The target was the H-type small acid-soluble spore protein from Paenibacillus.

Target sequence: MEAYRAKEIAESPDMITVSYFGVPVFIERVNVEAGTARIHPIDSPEEEQTVPVDVLNEEFNNDSELPFL

Starting antibody Fv, numbered sequentially along each chain: VH: QVQLVESGGGVVRPGRSLRLSCAASGFTFSDYSMNWVRQAPGKGLEWVAYISKSPSIKRYRDSVKGRFTISRDDSKNTLYLQMNSLRTEDTAVYYCARKKKAEEVKGVKLRITDVWGLGTTVTVSS VL: DIVMTQSPLSLSVTPGEPASISCRSSQSVFLVFGTYILDWYLQKPGHSPQLLIYLASNRYSGVPDRFSGSGSGTEYTLKISRVEAEDVGVYYCMQNLRGPPTFGQGTKLEIK

In silico complex, binder last:
């Protein structure tokens, strides 16, 4: 997704879930200049990591469990 | 036994077309997502295309987009690759490959290829 | 695309000796929960590829325990504790985290 959109999601009063390669995550914060987001799995808040925003999706597709293979 | 057998390879000039088939047996073909992977002579493996089981999702490597079309006919247990506007760099052995059904290991869904076909050779030369 | 770089590209080993093959990715293939989407395949001469290791360190069904995988970040290793004649072929690492899935160049293993 776009960095600006990821920032809108992170700042939402609602807890919005996004997809990280089929894993449901929350966006904690976004660095728009770097194009990165700090995320964690919805079930495991302590498992934080920084990823490029372009690997995050608002949609979950059950036929596409992962982007390829 | 579970088997994938490719056919339709051959020798063609650049700009021509071929259609590859992959005949599946020994399993319920409609339950599986499928891939094409190729290997140029003396070279390594290269992913070409993917089709989901539904089959609503199709994906291609950039160098074949607009030229190649992946499809399937579940009533015939057959995967296809339509290859148009062939180039010399498309010369390779083409494998069809079956994606293992979804299962979780360590909390993640596996994404592995558990069955490979025998391969069919495509040669594109002047 | 994530570029996968293998070394060495060719390896000649005396039977019974260990072998080690390295794979470097141009970016991390970490997913979550300590899991790396990095697989190893063997292509024996005249055969199609077969899966050896998945998620960096898990042996696939039927793979001998002399094969092991490890690594993290961008560096991954396949080890064979004692090479046997049946281990001859070309070994490929592959990432499948970020599309398109990409393979290393291959490492040819031969017996001295």
């Amino acid at each position: 997704m776009e960095a600006y959109r990821a920032k809108e999601i992170a700042e939402s009063p609602d807890m919005i879930t996004v997809s990280y390669f089929g894993v449901p995550v929350f966006i904690e914060r976004v660095n728009v200049e770097a194009g990165t987001a700090r995320i964690h799995p919805i079930d495991s808040p302590e498992e934080e990591q920084t990823v490029p925003v372009d690997v995050l999706n608002e949609e979950f597709n059950n036929d596409s469990e992962l982007p390829f293979l | 036994q579970v088997q994938l057998v490719e056919s339709g390879g051959g020798v063609v000039r650049p700009g021509r077309s071929l259609r590859l088939s992959c005949a599946a047996s020994g399993f319920t073909f409609s339950d599986y997502s499928m891939n094409w992977v190729r290997q140029a002579p003396g070279k390594g493996l290269e992913w070409v295309a993917y089709i989901s089981k539904s089959p609503s999702i199709k994906r291609y490597r950039d160098s074949v987009k607009g030229r190649f079309t992946i499809s399937r006919d579940d009533s015939k247990n057959t995967l296809y690759l339509q290859m148009n506007s062939l180039r010399t760099e498309d010369t390779a052995v083409y494998y069809c490959a079956r994606k293992k059904k979804a299962e979780e290991v360590k909390g993640v869904k596996l994404r592995i290829t558990d069955v490979w076909g025998l391969g069919t050779t495509v040669t594109v030369s002047s | 695309d994530i570029v996968m770089t293998q070394s060495p590209l060719s390896l000649s080993v005396t039977p019974g000796e260990p072998a080690s093959i390295s794979c470097r990715s141009s970016q991390s293939v970490f997913l979550v929960f300590g899991t790396y989407i990095l697989d190893w395949y063997l292509q024996k001469p005249g055969h199609s590829p077969q899966l050896l290791i998945y998620l960096a360190s898990n042996r696939y069904s039927g793979v001998p325990d002399r094969f092991s995988g490890s690594g993290s970040g961008t560096e991954y290793t396949l080890k064979i504790s004692r090479v046997e004649a049946e281990d001859v072929g070309v070994y490929y690492c592959m990432q499948n985290l970020r599309g398109p899935p990409t393979f290393g160049q291959g490492t040819k293993l031969e017996i001295k």

All structures and changes in binding were computed from modelled interfaces, and none was measured.

## Variant 1: VL positions 32 and 97

The VL substitutions V32S and L97M together ranked lower than the starting design, which remained the working design. VL Val32 had rested against target Tyr20 and Val23, and VL Leu97 against target Phe21. The variant could not be placed reliably. A small polar serine probably suited this hydrophobic patch poorly, although the methionine may also have contributed.

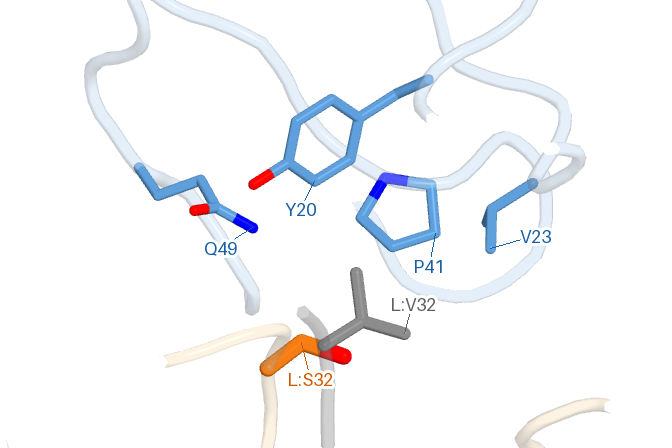
VL V32S is overlaid on the earlier pose near target Tyr20, Val23, Pro41 and Gln49, with the old side chain gray, the new one orange and target residues blue. In every panel, a dashed line is a polar contact in that particular model; the description keeps to bonds found in a majority of the models.

## Variant 2: VH position 52

VH S52Y was expected to reduce affinity and was not retained. The serine, in CDR-H2, had only grazed target Asp63, and no dependable binding arrangement emerged with tyrosine. The much larger ring may have lacked room there.

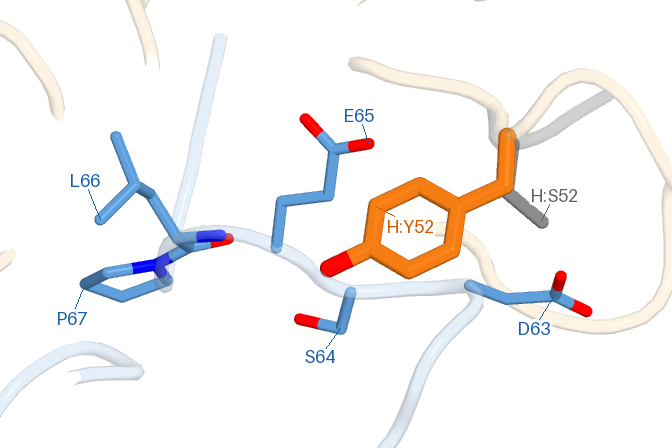
VH S52Y is superimposed on the earlier pose beside target Asp63 to Pro67.

## Variant 3: VL position 98

Predicted binding was essentially unchanged by VL R98Q, and arginine was kept. In CDR-L3, Arg98 had formed a salt bridge with target Asp54 and touched target Val55, whereas the neutral glutamine lay against target Phe21. New contacts of VH Lys109 with target Leu66 and VL Phe103 with target Leu69 may have offset the lost charge pair.

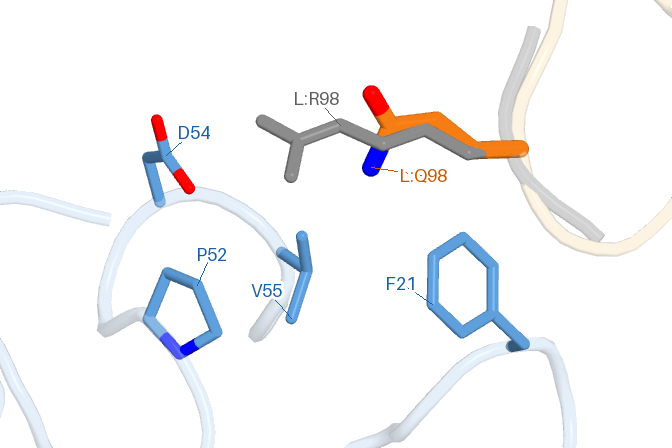
VL R98Q is shown with target Phe21, Pro52, Asp54 and Val55.

## Variant 4: VH position 57

VH I57S ranked higher and became the working design. The CDR-H2 isoleucine had pressed against target Asp63 and Ser64, while serine made no persistent contact. Elsewhere, VH Lys106 gained packing with target Val23, a salt bridge to Asp43 and a hydrogen bond to Ser44. VH Ser54 lost its hydrogen bond to target Asp63, and VL Val32 and Phe33 lost contact with target Tyr20 and Pro41, respectively. The benefit may have been indirect, with removal of a hydrophobic group from polar neighbours letting CDR-H3 engage more favorably.

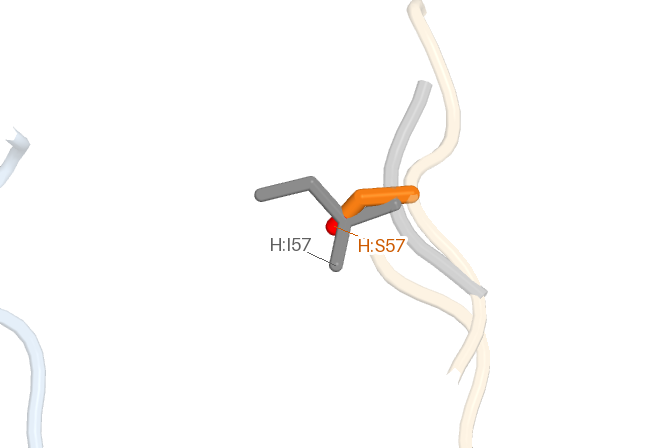
VH I57S is shown with the old binder overlaid on the new pose and no target residue close enough to draw.

## Variant 5: VL position 33

The predicted effect of VL F33I was negative, so phenylalanine stayed. Its ring, in CDR-L1, had lain against target Glu47, and the variant had no well-defined pose. A flat aromatic face may have covered the glutamate's carbon chain better than a branched side chain could.

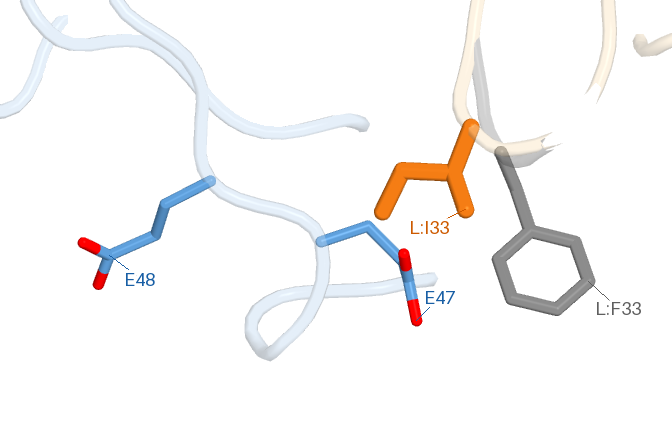
VL F33I is laid onto the earlier pose next to target Glu47 and Glu48.

## Variant 6: VH position 99 and VL position 31

With VH K99V and VL L31D, predicted binding was far weaker, and both were dropped. VH Lys99 had hydrogen-bonded to the backbone of target Phe68 and Leu69 and leaned on Leu69. VL Leu31 had nestled among target Tyr20, Phe21 and Val23, with its backbone bonded to target Gln49. No reliable complex was obtained. Valine could not supply lysine's side-chain hydrogen bonds, and aspartate brought charge to a hydrophobic site, so either could have caused the decline.

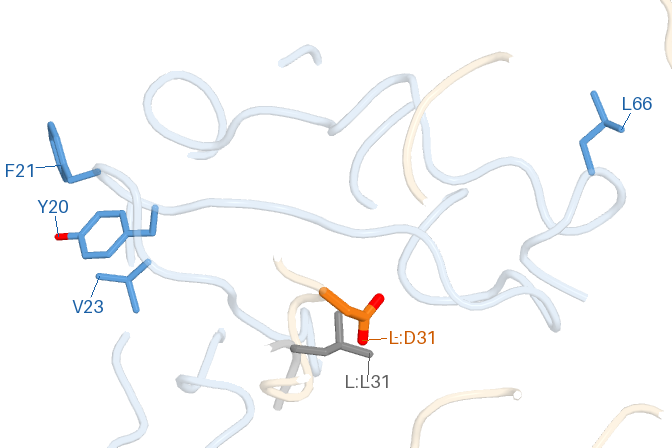
VL L31D appears with target Tyr20, Phe21, Val23 and Leu66.

## Variant 7: VL positions 30 and 96

VL F30Y with VL N96I ranked about level with the working design and was not adopted. VL Tyr30 preserved the backbone hydrogen bond to target Tyr20 and the contact with Gln49, and added a hydrogen bond to target Glu47. VL Ile96 still touched target Leu69 but lacked asparagine's bond to its backbone. These changes may have balanced out, along with added contacts elsewhere in VL and a lost bond between VH Lys106 and target Ser44.

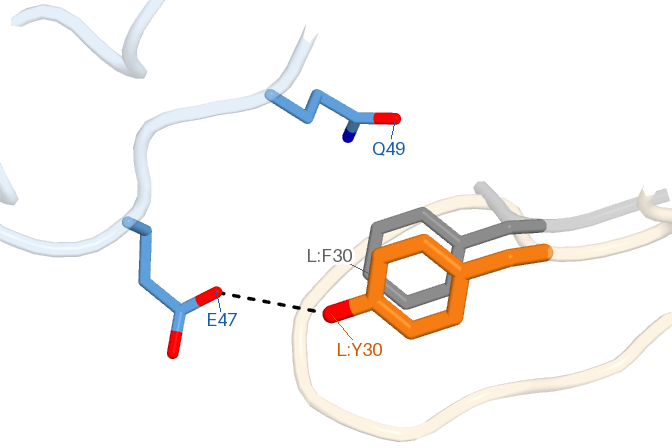
VL F30Y is drawn beside target Glu47 and Gln49.

## Variant 8: VL position 27

VL Q27W was expected to enhance affinity and was carried forward alongside VH I57S. The CDR-L1 glutamine had no stable partner, whereas tryptophan reached target Pro52. The pose shifted, separating VH Arg111 from its salt-bridge partner, target Glu65, and ending the packing of VL Asn96 against target Leu69. Aromatic rings often pair well with proline, and this added nonpolar contact plausibly outweighed the losses.

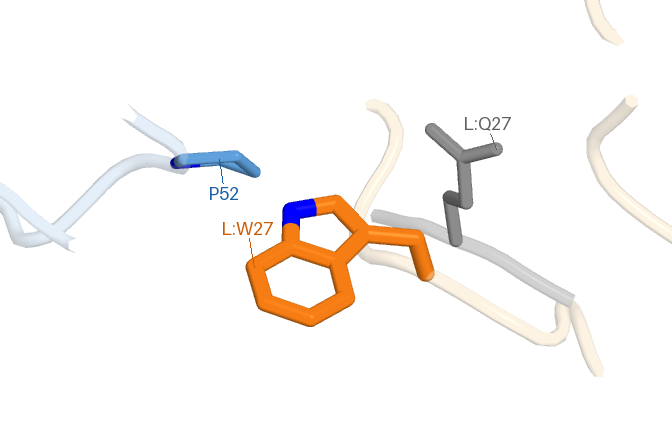
VL Q27W is shown with target Pro52.

## Variant 9: VL position 33

VL F33E ranked far lower and was discarded. Phenylalanine had contacted target Glu47, and the glutamate variant could not be positioned with confidence. As with isoleucine, the ring was lost, and repulsion between two negative side chains could explain the larger penalty.

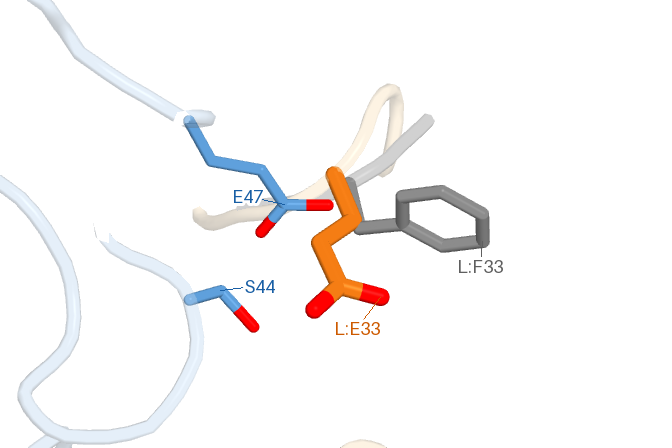
VL F33E is superimposed on the earlier pose near target Ser44 and Glu47.

## Variant 10: VH position 50 and VL position 30

Combining VH Y50W with VL F30T had a strongly negative predicted effect, and neither was kept. VH Tyr50 had rested on target Pro67, while VL Phe30 had touched target Gln49 and bonded through its backbone to target Tyr20. Without a trustworthy pose, possible crowding by tryptophan could not be distinguished from disturbance of CDR-L1 by the branched threonine.

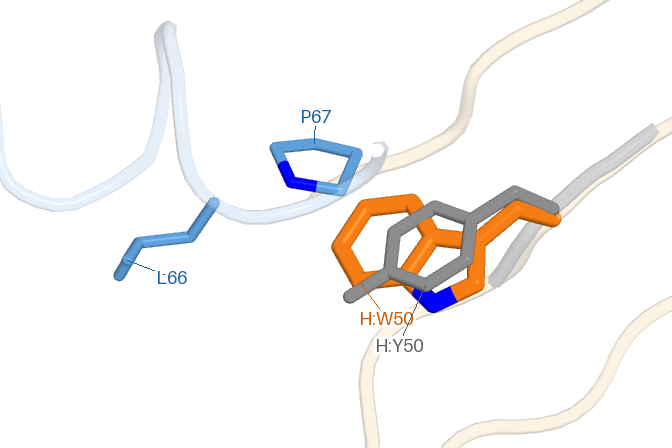
VH Y50W is overlaid on the earlier pose beside target Leu66 and Pro67.

## Variant 11: VH position 108 and VL position 98

VH V108P and VL R98Y together weakened predicted binding and were set aside. In CDR-H3, proline kept valine's contact with target Val23 but not with Gly22. VL Tyr98 lay against target Phe21, Pro52 and Val55 but gave up the salt bridge to Asp54. VH Lys106 also lost its salt bridge to target Asp43, and both it and VL Leu31 parted from target Val23. Losing these charge pairs may have outweighed the new contacts, though neither substitution was tested alone.

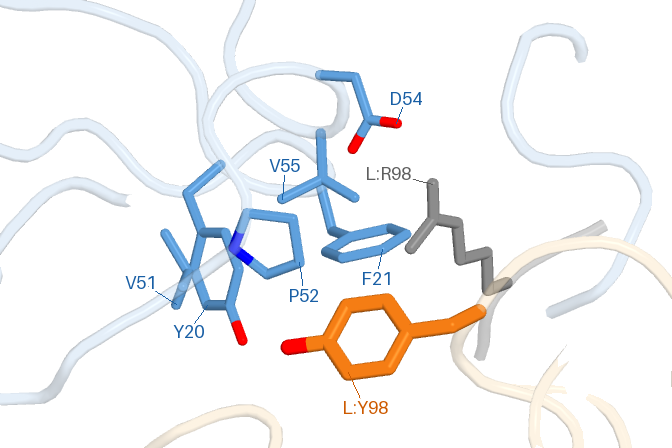
VL R98Y appears among target residues including Phe21, Pro52, Asp54 and Val55.

## Variant 12: VH position 57

The predicted effect of VH S57N was neutral, and serine remained. Neither residue held a lasting contact with the target. VH Ser33, Tyr50 and Arg111 gained interactions with target Glu65 without improving the rank. The position appeared to accept either small polar residue.

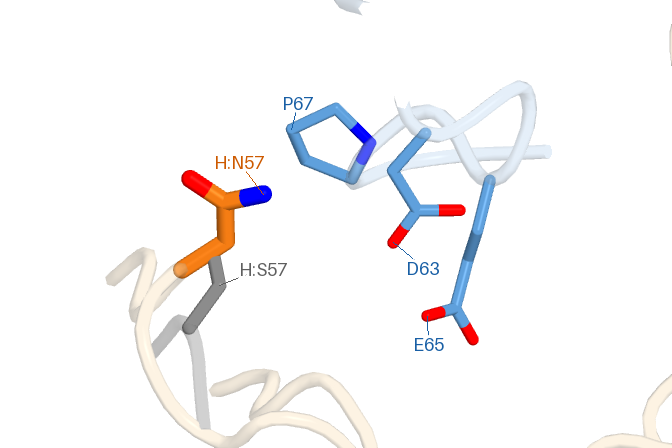
VH S57N is drawn with target Asp63, Glu65 and Pro67.

## Variant 13: VL position 31

VL L31F was expected to leave affinity about the same and was not taken forward. Phenylalanine maintained contact with target Phe21 and Val23 and the backbone bond to target Gln49. It no longer touched target Tyr20, which VL Val32 now reached. The patch seemed to accommodate either an aliphatic or an aromatic hydrophobic group here.

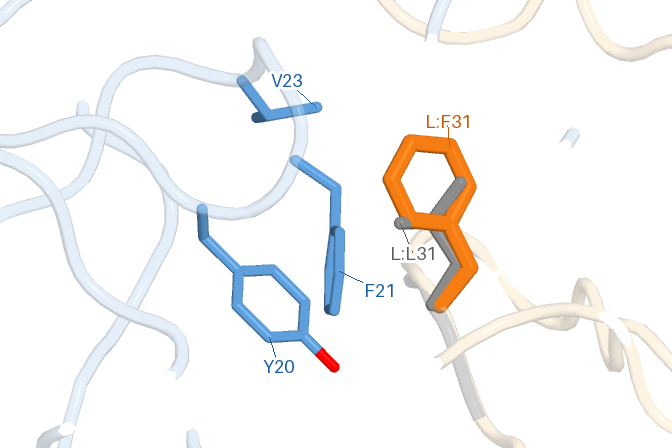
VL L31F is shown beside target Tyr20, Phe21 and Val23.

## Variant 14: VH position 50 and VL position 96

VH Y50W paired with VL N96F ranked about the same, leaving the working design unchanged. VH Trp50 kept the contact with target Pro67 and extended to Glu65, which VH Ser33 and Arg111 also engaged. VL Phe96 exchanged asparagine's packing and hydrogen bond with target Phe68 for packing against Leu69. Tryptophan was thus tolerated in this pairing, which cast suspicion on VL F30T in variant 10, although compensation by VL Phe96 remained possible.

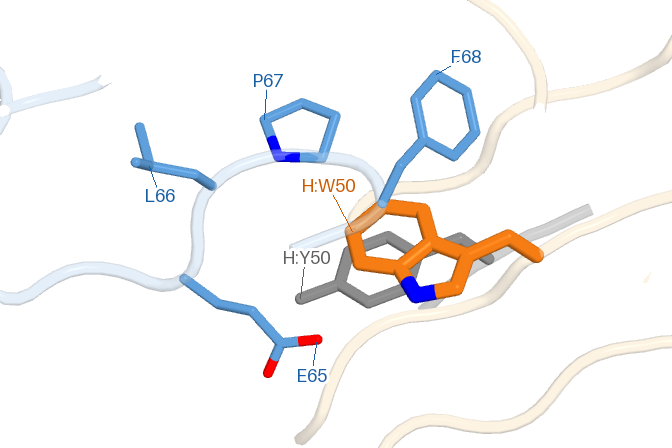
VH Y50W appears with target Glu65, Leu66, Pro67 and Phe68.

## Variant 15: VH position 50

Predicted binding was weaker with VH Y50F, so tyrosine was retained. The ring contacted target Phe68 instead of Pro67, VH Lys106 lost its hydrogen bond to target Ser44, and VL Phe33 gained contact with target Pro41. The missing hydroxyl had made no hydrogen bond to the target in the working design, so the contacts did not clearly explain the result.

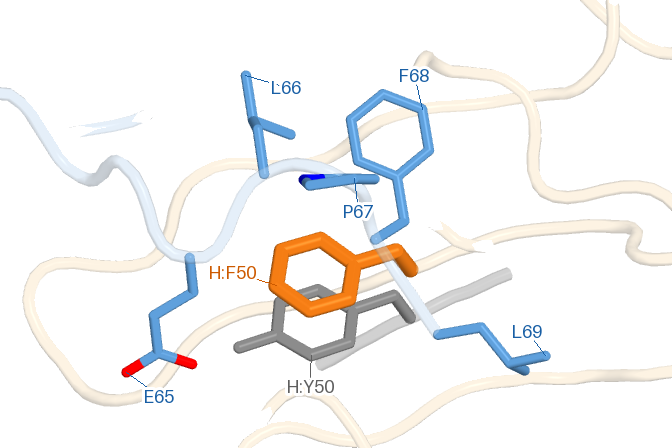
VH Y50F is drawn alongside target Glu65 to Leu69.

## Variant 16: VL positions 96 and 98

VL N96I with VL R98N was expected to reduce affinity greatly and was rejected. VL Ile96 touched target Leu69 in place of asparagine's interactions with Phe68, which VL Pro100 now contacted. VL Asn98 lost the salt bridge to target Asp54 and only brushed target Phe21 and Val55. Because N96I had been tolerated in variant 7, the short asparagine was the likelier cause, perhaps lacking the reach of glutamine in variant 3. The different backgrounds left this uncertain.

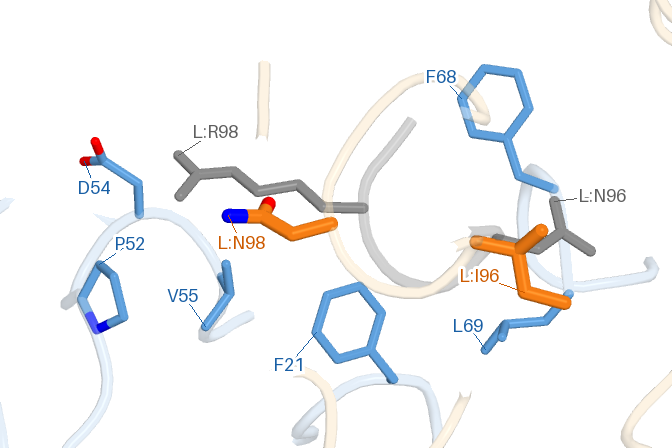
VL R98N and N96I are shown with target Phe21, Pro52, Asp54, Val55, Phe68 and Leu69.

## Variant 17: VL positions 30 and 96

VL F30Q and VL N96W together made predicted binding far stronger, and both entered the working design. VL Gln30 kept the backbone bond to target Tyr20 but lost phenylalanine's contact with Gln49. VL Trp96 lay against target Leu69, replacing asparagine's interactions with Phe68. VH Lys106 additionally reached target Pro41, while VL Leu31 left target Tyr20. The broad indole may have filled space beside the target's terminal leucine especially well. However, isoleucine and phenylalanine had also reached that leucine, and the gain could be assigned only to the pair.

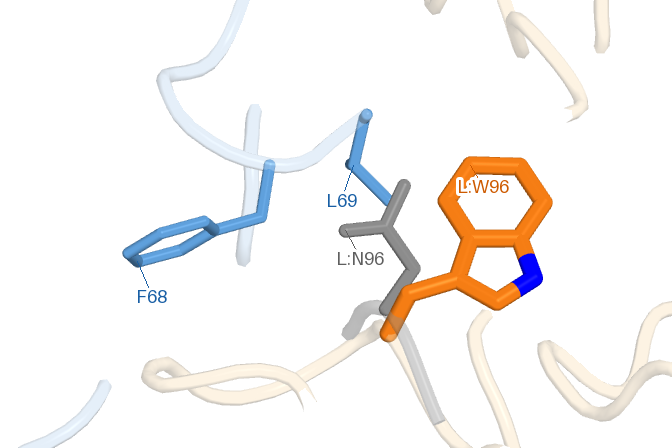
VL N96W appears beside target Phe68 and Leu69.

## Variant 18: VL positions 30 and 101

VL Q30N with VL P101N ranked lower and was not kept. VL residue 30 still bonded through its backbone to target Tyr20, and VL residue 101 still touched target Phe68, so the contacts did not account for the decline. Loss of proline's rigidity in CDR-L3 was one possible cause.

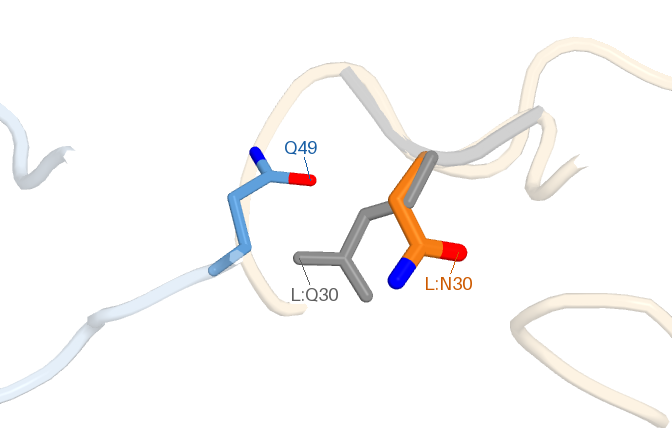
VL Q30N is drawn with target Gln49.

## Final design and target preferences

Variant 17 was the best overall and ranked far higher than the start, with a confidently predicted interface. It carried VH I57S and VL Q27W, F30Q and N96W.

Final sequence: VH: QVQLVESGGGVVRPGRSLRLSCAASGFTFSDYSMNWVRQAPGKGLEWVAYISKSPSSKRYRDSVKGRFTISRDDSKNTLYLQMNSLRTEDTAVYYCARKKKAEEVKGVKLRITDVWGLGTTVTVSS VL: DIVMTQSPLSLSVTPGEPASISCRSSWSVQLVFGTYILDWYLQKPGHSPQLLIYLASNRYSGVPDRFSGSGSGTEYTLKISRVEAEDVGVYYCMQWLRGPPTFGQGTKLEIK

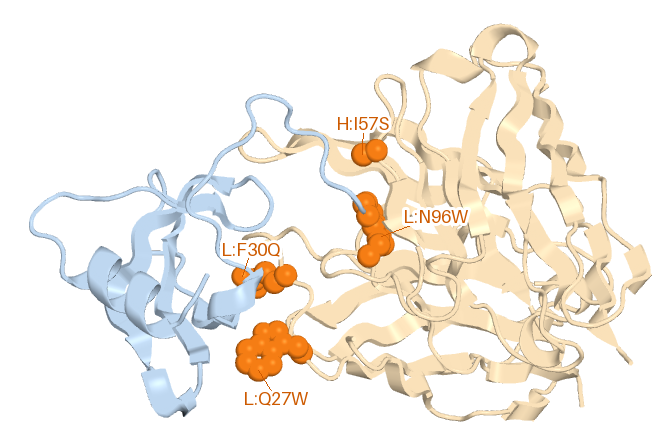
The whole final complex is shown with the target pale blue, the binder pale orange and side chains that differ from the start as orange spheres.

The predictions favored hydrophobic cover for target Phe21 and Val23, supplied by VL Leu31, Val32 and Leu97 and VH Val108, with phenylalanine also acceptable at VL 31. They favored aromatic rings at VL 27, against target Val51 and Pro52, and at VL 33, against target Glu47. The target's C-terminal Pro67 to Leu69 was best served by VH Tyr50 and by VL Trp96, the latter introduced together with VL Gln30. VH Trp47, VH Lys99 and VL Pro101 also held this segment.

Long, positively charged side chains at VH 106 and VL 98 complemented target Asp43 and Asp54, although glutamine was tolerated at VL 98 in the starting design. At VH 57, a small polar residue was preferred to isoleucine. The predictions argued against tyrosine at VH 52, phenylalanine at VH 50, and isoleucine or especially glutamate at VL 33. On the less direct evidence of paired substitutions, they also disfavored polar or acidic residues at VL 31 and 32, threonine at VL 30, and asparagine or tyrosine at VL 98.